Reshaping a nanobody against a Helicobacter Bro-N domain protein

The surface this nanobody covers is mostly helical, with nonpolar and aromatic side chains in the middle, acidic residues along one side and basic ones along another. It belongs to a Bro-N domain-containing protein from Helicobacter. Every structure and binding effect here comes from computation, not experiment.

The target sequence: MQLQVFNHKDLGQVRVIGDNENPLFCLRDICEVLEIGNVSDVKNAINREFEGGVDLIYPIQDSLGRTQQATFITEPQLYFVLMRSDKPKAKPFRQWVVNEVLPSC

The starting nanobody: QVQLQESGGGLVQAGGSLRLSCAASGSFAYILVWGWYRQAPGKQREFVAISVRHHNAVAGSVKGRFTISRDNAKNTVYLQMNSLEPEDTAVYYCNVMILDDKYWGQGTQVTVSA

The two are predicted to dock like this:
Amino acid sequence: MQLQVFNHKDLGQVRVIGDNENPLFCLRDICEVLEIGNVSDVKNAINREFEGGVDLIYPIQDSLGRTQQATFITEPQLYFVLMRSDKPKAKPFRQWVVNEVLPSC
Amino acid sequence: QVQLQESGGGLVQAGGSLRLSCAASGSFAYILVWGWYRQAPGKQREFVAISVRHHNAVAGSVKGRFTISRDNAKNTVYLQMNSLEPEDTAVYYCNVMILDDKYWGQGTQVTVSA
Repeated sequence: MQLQVFNHKDLGQVRVIGDNENPLFCLRDICEVLEIGNVSDVKNAINREFEGGVDLIYPIQDSLGRTQQATFITEPQLYFVLMRSDKPKAKPFRQWVVNEVLPSC
Repeated sequence: QVQLQESGGGLVQAGGSLRLSCAASGSFAYILVWGWYRQAPGKQREFVAISVRHHNAVAGSVKGRFTISRDNAKNTVYLQMNSLEPEDTAVYYCNVMILDDKYWGQGTQVTVSA
């Protein structure tokens, strides 16, 4: 799977693997954009609601070149988070994803 | 502005089936996300199903019994509910997201009797 990194000056960084048809989004990056401090609460909410839950863990490199295991979520799971969020950055984030991130995958 | 109209709710005996519909009208380019949620008395609103582009997903609690589908030409989403149980009794809400905003329907009551 090819890792792509998308940067937005106001929203920050989002790492994506897969392709336009089946994109996977780094959950920690989503939480950083939305300013959600408790990543585990979001992961638990998805696990409670979705069949299969969140079990997509892939190795990625940090800034020091060390391998870290990161949780990735599917597009339906991403929009589940966005539909339920009252965070002010949720709207510009979904606009960025739809208009720039997904078309570039 | 998007207006949502749910229909198809009602009273049904356990083991029965219902099909809910939600039609969207108003001013919008396209619906990005369709969703179904439900709320039983005294409980929090819970996720039932979601449809995003070519992906559909349902809650674990309704797997194998409920199916989400849509007709883009009619701007309508459906929830097919089979093998209904009394625990499925709730108000079912249609929810949509477009780029600019999110909208909820008024809800339709589903009552499953023993």

Numbering runs sequentially along each chain, not by an antibody scheme. Swaps are always in the binder, and each design is built from and compared with the incumbent, the best so far.

The first design combines Val52Ala in CDR2 with Leu99Tyr in CDR3. All told, this variant is predicted to bind more weakly. Val52 rests against the target's Glu75, Pro76 and Tyr79, whereas alanine reaches only Tyr79. Tyr99 gains a hydrogen bond to target Asn99 but gives up leucine's contact with target Val98 and its backbone bond to Arg94. Lost nonpolar contact at either site could explain the drop.

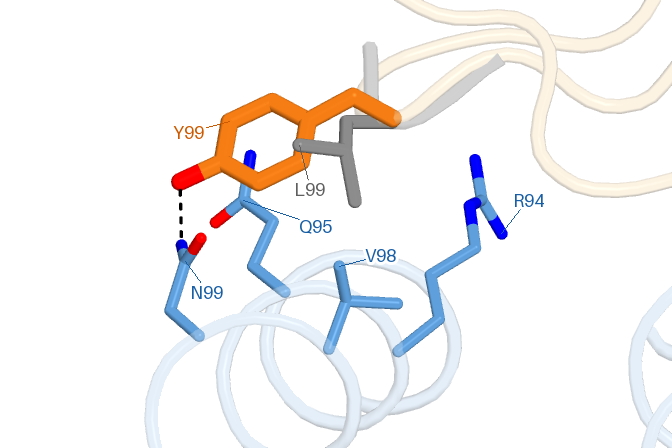
Leu99Tyr beside target Arg94, Gln95, Val98 and Asn99, with the old side chain gray, the new one orange and the target's residues blue. Only one of the repeated predictions is pictured each time, with dashes for its possible hydrogen bonds; a bond that most other predictions lack is treated as absent in the text.

With His54Tyr in CDR2 and Lys102Trp in CDR3, the modelled interaction is essentially undisturbed. Both new rings keep their predecessors' neighbors, target Glu21 and Met83 respectively, but shed the hydrogen bonds to Glu21 and to the backbone of Met83 and Ser85. Those bonds may be dispensable, or offset by new contacts such as binder Tyr37 against Met83.

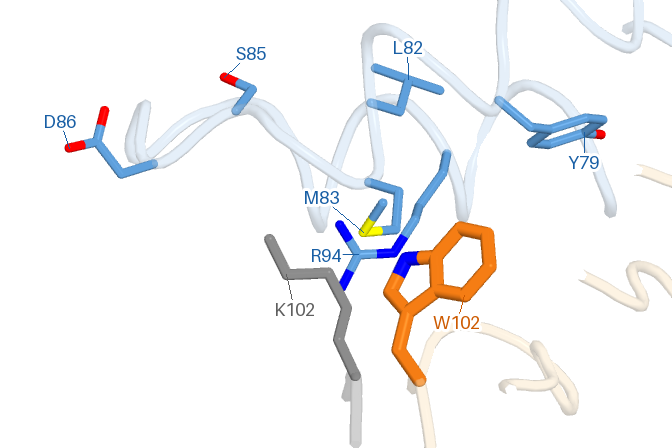
Lys102Trp near target Met83, Ser85 and Asp86.

Upon swapping in Val33Ala in CDR1 and His55Gln in CDR2, the complex is expected to form more readily, making this the incumbent. Ala33 keeps the target's Tyr79 but lets go of Met83, while Gln55 reproduces histidine's contacts with Pro76 and the Glu21 backbone. Binder Arg53 also settles against target Glu75. Perhaps a smaller residue at 33 eases the fit, though neither swap is tested alone.

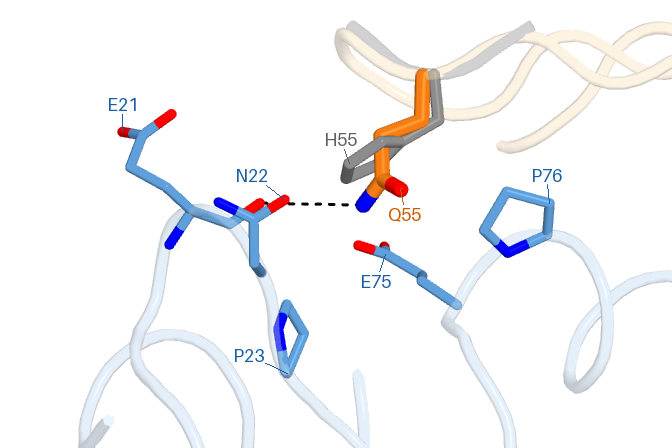
His55Gln near target Glu21, Glu75 and Pro76.

Adding Ala33Trp, Arg53Leu and Asp101Trp should make binding much weaker. No reliable bound arrangement emerges, so only the old contacts can guide us. Leucine cannot supply Arg53's salt bridge to target Glu75 or its hydrogen bonds to Asn20, and tryptophan may crowd Tyr79 where alanine fits. Binder Asp101, in CDR3, only grazes the target to begin with.

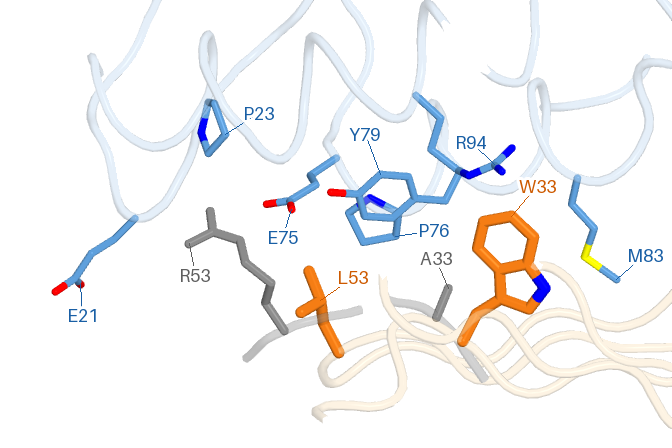
Arg53Leu and Ala33Trp, with target Glu75, Tyr79 and Met83.

Next come Leu32Asp, Ala33Val and Val52Thr, a variant predicted, all told, to bind far more weakly. Leu32, in CDR1, lies against the target's Tyr79 and Val98, and aspartate all but loses both. Val33 still meets Tyr79, and Thr52 adds a hydrogen bond to Glu75, but binder Arg53 loses its bonds to Asn20. Putting a charge on a nonpolar patch is a plausible culprit.

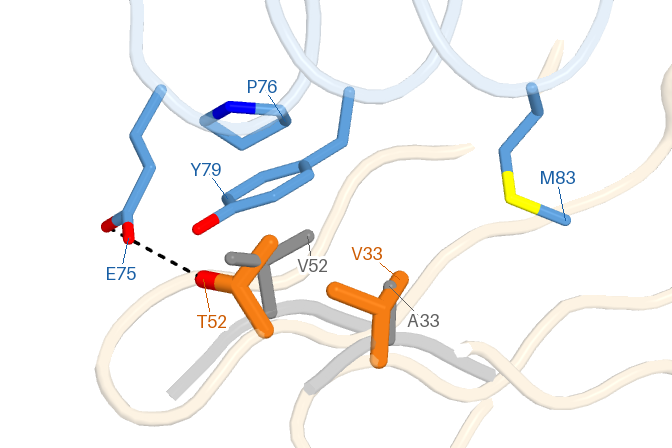
Val52Thr and Ala33Val beside target Glu75, Pro76, Tyr79 and Met83.

Due to Ala57Gly and Ala59Val in CDR2, the computed interaction is undermined. Without its methyl group, position 57 nearly loses the target's Phe50. Val59 moves from the fringe into contact with target Glu49, while the backbone bond from binder Phe47 to that glutamate disappears. Glycine's flexibility could also cost something.

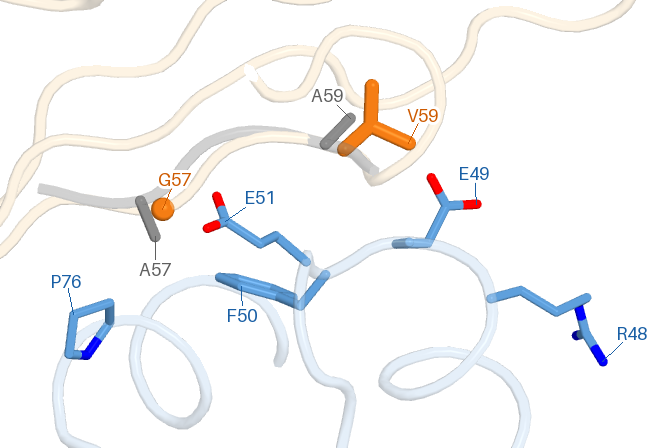
Ala59Val and Ala57Gly near target Glu49, Phe50 and Glu51.

Upon introducing Tyr30Met, Ala57Met and Lys102Met, the complex is predicted to form less readily. Position 30, in CDR1, only brushes target Val98 either way, and Met57 adds Pro76 to the existing Phe50 contact. Met102 stays against target Met83 but forfeits lysine's backbone hydrogen bonds and a salt bridge to Asp86. That loss may matter, although tryptophan here drops the same hydrogen bonds without an evident penalty.

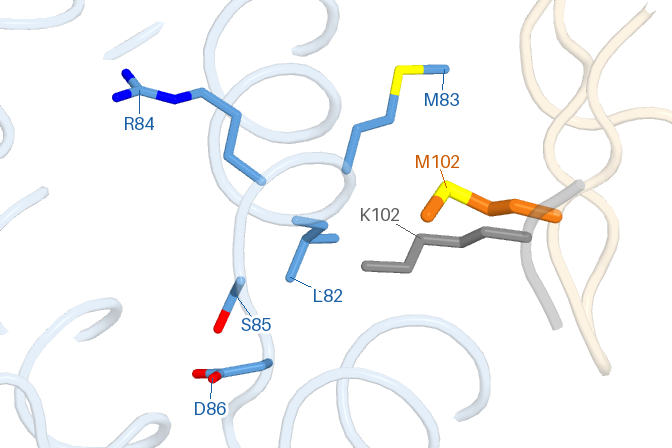
Lys102Met beside target Met83, Ser85 and Asp86.

Adding Arg53Thr and Ala59Val should make binding far weaker. Threonine is short and uncharged, so the bonds to target Asn20 and the salt bridge to Glu75 vanish. Val59 again meets Glu49, and binder Phe47 again loses its bond there. Val59 also features in a milder setback, so losing the arginine is the likelier reason for the size of this one.

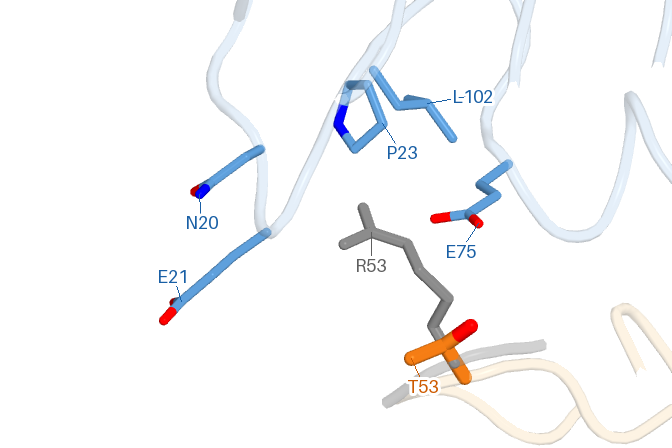
Arg53Thr near target Asn20, Glu21 and Glu75.

All told, the Phe28Leu, Val52Thr and Ile98Asp variant is predicted to bind more strongly, and it becomes the incumbent. Position 28, in CDR1, has no stable target contact before or after, and Asp98 keeps isoleucine's backbone bond to target Arg94. Thr52, similar in shape to valine, sits against Pro76 and Tyr79. Elsewhere, binder Tyr30 gains target Val98 and binder Leu32 gains Arg94. The benefit may be indirect, and the contacts don't single out a swap.

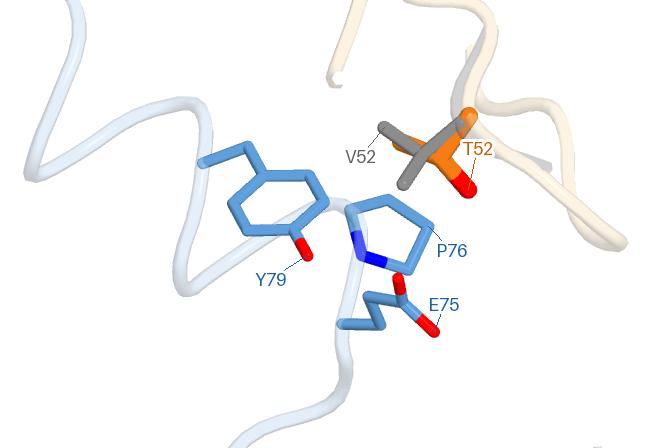
Val52Thr beside target Glu75, Pro76 and Tyr79.

Due to Ala57Pro and Asp100Tyr, the modelled interaction is reinforced, and both carry forward into a new incumbent. Pro57 touches the target's Pro76 as well as Phe50. Tyr100, in CDR3, retains the backbone bonds to target Lys91 and Arg94 and lays its ring against Gln95. Several hydrogen bonds to target Glu21, Glu49 and Glu51 disappear, so closer packing or a stiffer CDR2 may outweigh them.

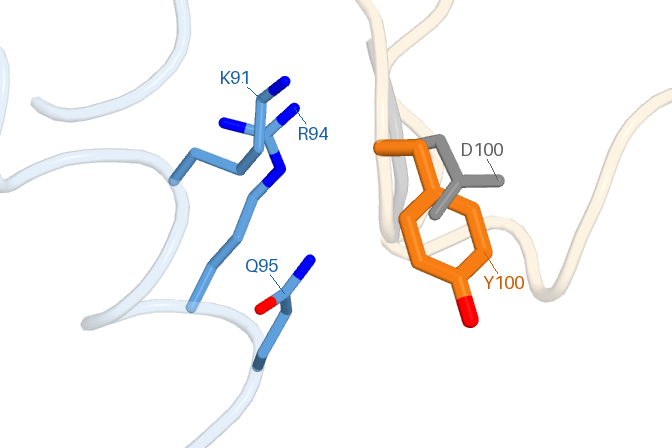
Asp100Tyr with target Lys91, Arg94 and Gln95.

Upon making Val58Pro in CDR2 and Asn95His in CDR3, the complex is expected to form less readily. Pro58 loses valine's faint touch on target Glu51, while His95 reaches Met83 more fully than asparagine does. However, binder Tyr100 leaves target Gln95 and binder Lys102 loses a backbone bond to Leu82, suggesting that CDR3 is nudged out of place.

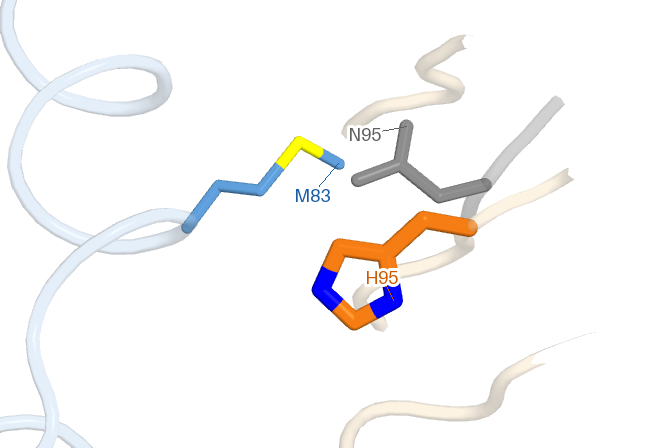
Asn95His beside target Met83.

Adding Leu32Tyr, His54Val and Gln55Tyr should make binding much weaker. Tyr32 keeps leucine's three neighbors and adds hydrogen bonds to the target backbone at Arg94 and Gln95. Val54 trades target Glu21 for Glu75 and Pro76, and Tyr55 adds a bond to Thr74 while staying on Pro76. These richer contacts don't explain the large drop, though binder Arg53 and Tyr100 each lose some packing.

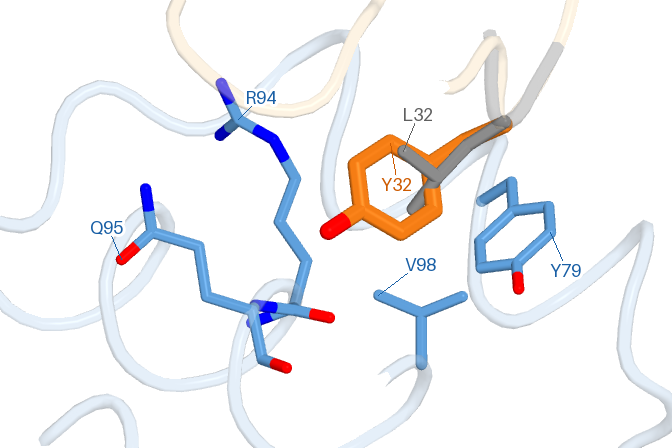
Leu32Tyr among target Tyr79, Arg94, Gln95 and Val98.

All told, the Leu32Phe, Pro57Leu and Leu99Pro variant is predicted to bind far more weakly. All three positions keep their neighbors on the target, but Pro99, lacking an amide hydrogen, loses the backbone bond to Gln95, and binder Tyr100 loses its bond to Lys91. Proline may distort CDR3, while the larger residues at 32 and 57 may fit less comfortably.

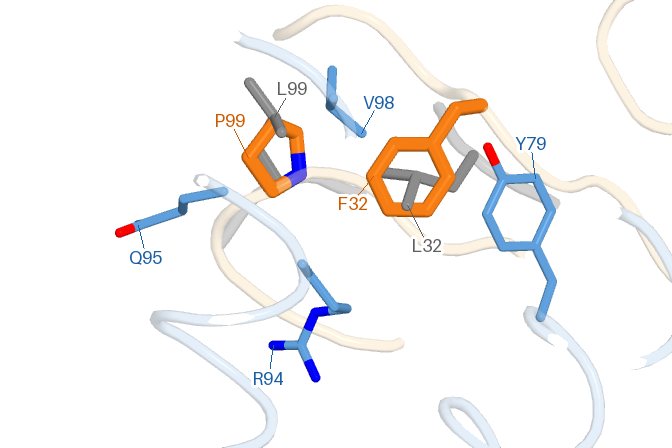
Leu32Phe and Leu99Pro near target Tyr79, Arg94, Gln95 and Val98.

With Leu32Ile and Tyr100Phe, the computed interaction is about the same. Isoleucine covers the target's Tyr79, Arg94 and Val98 just as leucine does. Phe100 keeps both backbone bonds but loses contact with target Gln95, suggesting that neither this contact nor the tyrosine hydroxyl is essential.

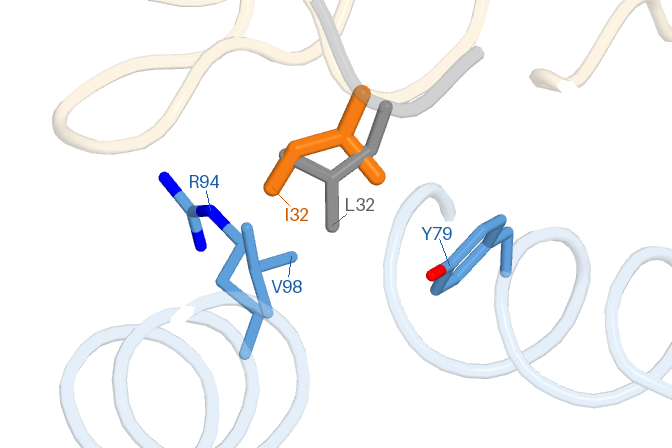
Leu32Ile among target Tyr79, Arg94 and Val98.

Upon swapping in Ala33Tyr, Gln55Asn and Leu99Asp, the complex is predicted to form much less readily. The swapped positions keep their partners: target Tyr79 and Met83 for 33, Pro76 for 55, and Gln95 and Val98 for 99. Yet binder Phe47 leaves Phe80, and binder Ile50 leaves Tyr79 and Met83. The bulky Tyr33 may prop the central interface open, and aspartate is a poor match for target Val98.

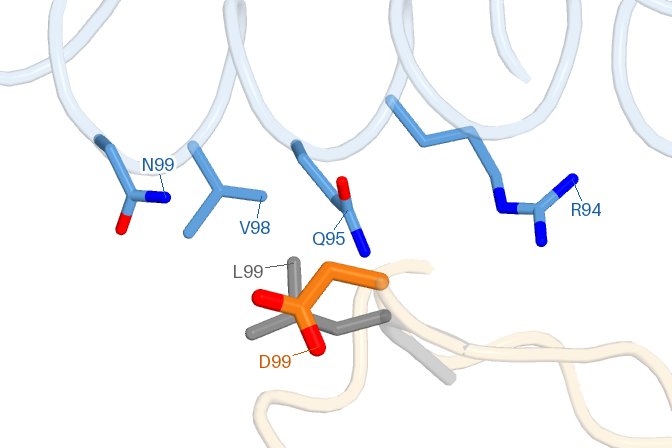
Leu99Asp beside target Arg94, Gln95 and Val98.

Adding Gly35Tyr in CDR1 and Leu99Ala should make binding weaker. Tyr35 reaches the target's Met83, which glycine scarcely does, but binder Ala33 and Ile50 both lose that methionine, as though displaced. Ala99 only skims the helix where leucine holds target Gln95 and Val98. Crowding at one site and underfilling at the other could both contribute.

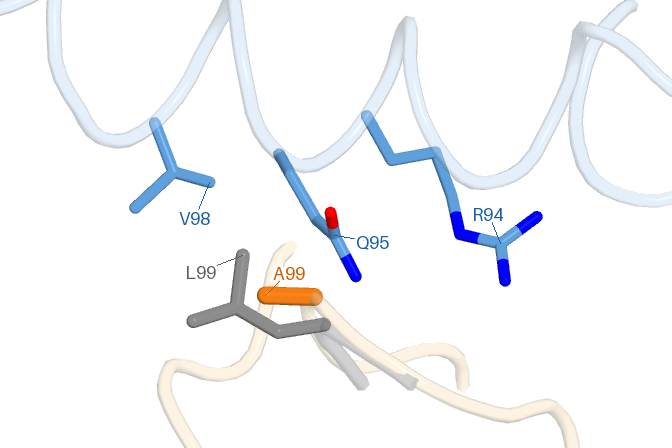
Leu99Ala near target Arg94, Gln95 and Val98.

All told, the His54Arg, Ala59Lys and Tyr100Gln variant is predicted to bind about as well as the incumbent. Arg54 turns simple contact with target Glu21 into a salt bridge, and Lys59 forms another with Glu49. Gln100 keeps the backbone bond to target Lys91 but loses Arg94 and Gln95. The changes may cancel, or these peripheral salt bridges may be worth little in competition with water.

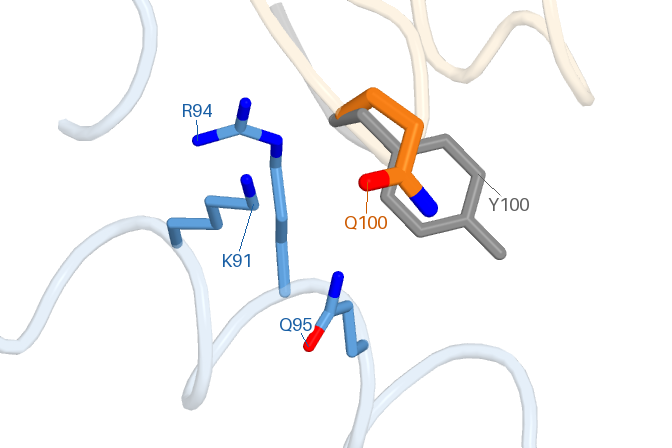
Tyr100Gln with target Lys91, Arg94 and Gln95.

Due to Leu32Asp, Ala33Val and Tyr100Asp, the modelled interaction is badly undermined. Asp32 gains a salt bridge to target Arg94 but abandons Tyr79 and Val98. Val33 loses Met83, and Asp100 retains only the backbone bond to Lys91. Binder Ile50 also comes away from Phe80 and Met83. One charge pair apparently cannot replace that much nonpolar contact.

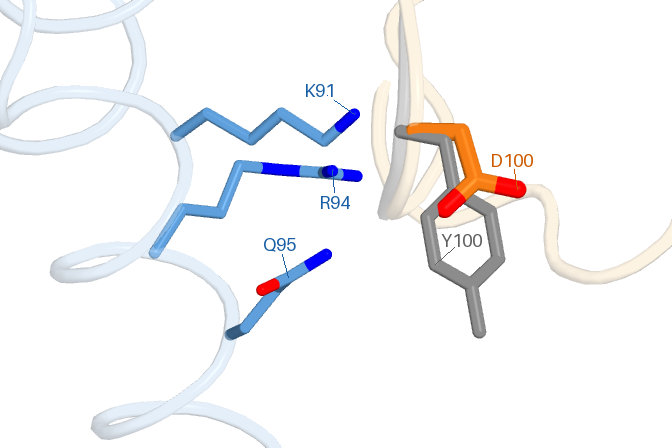
Tyr100Asp with target Lys91, Arg94 and Gln95.

The best design overall is therefore the incumbent carrying Phe28Leu, Val33Ala, Val52Thr, His55Gln, Ala57Pro, Ile98Asp and Asp100Tyr. It is predicted to bind far better than the start, with a confidently modelled interface.

Its sequence: QVQLQESGGGLVQAGGSLRLSCAASGSLAYILAWGWYRQAPGKQREFVAISTRHQNPVAGSVKGRFTISRDNAKNTVYLQMNSLEPEDTAVYYCNVMDLYDKYWGQGTQVTVSA

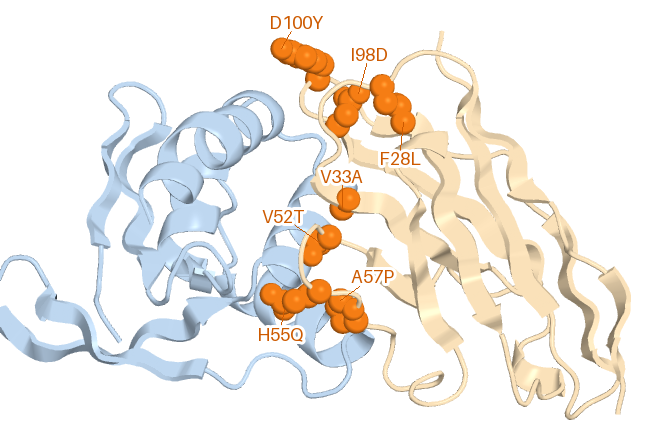
The whole final complex, with the target pale blue, the binder pale orange and side chains that differ from the start as orange spheres.

Since swaps always come in groups, position-level lessons are inferences. The predictions favor a closely fitted nonpolar center, with binder Phe47, Ile50 and Met97 covering the target's Phe50, Tyr79, Phe80 and Met83. Around it they favor leucine or isoleucine at binder position 32, leucine at 99, and compact residues elsewhere: Ala33, Gly35, Thr52 and Pro57. At the edges, Arg53 pairs with target Glu75 and Asn20, Lys63 pairs with Glu51, and Lys102 bonds to the backbone around Met83. The backbone of binder residues 98 to 100 grips target Lys91, Arg94 and Gln95, with an aromatic side chain well accepted at 100. Position 54 looks fairly forgiving.

What the predictions disfavor is aspartate or an aromatic ring at 32, bulk at 33 or 35, and any tested replacement for Arg53 or Leu99. Extra hydrogen bonds and salt bridges are not expected to rescue a design whose central packing has loosened.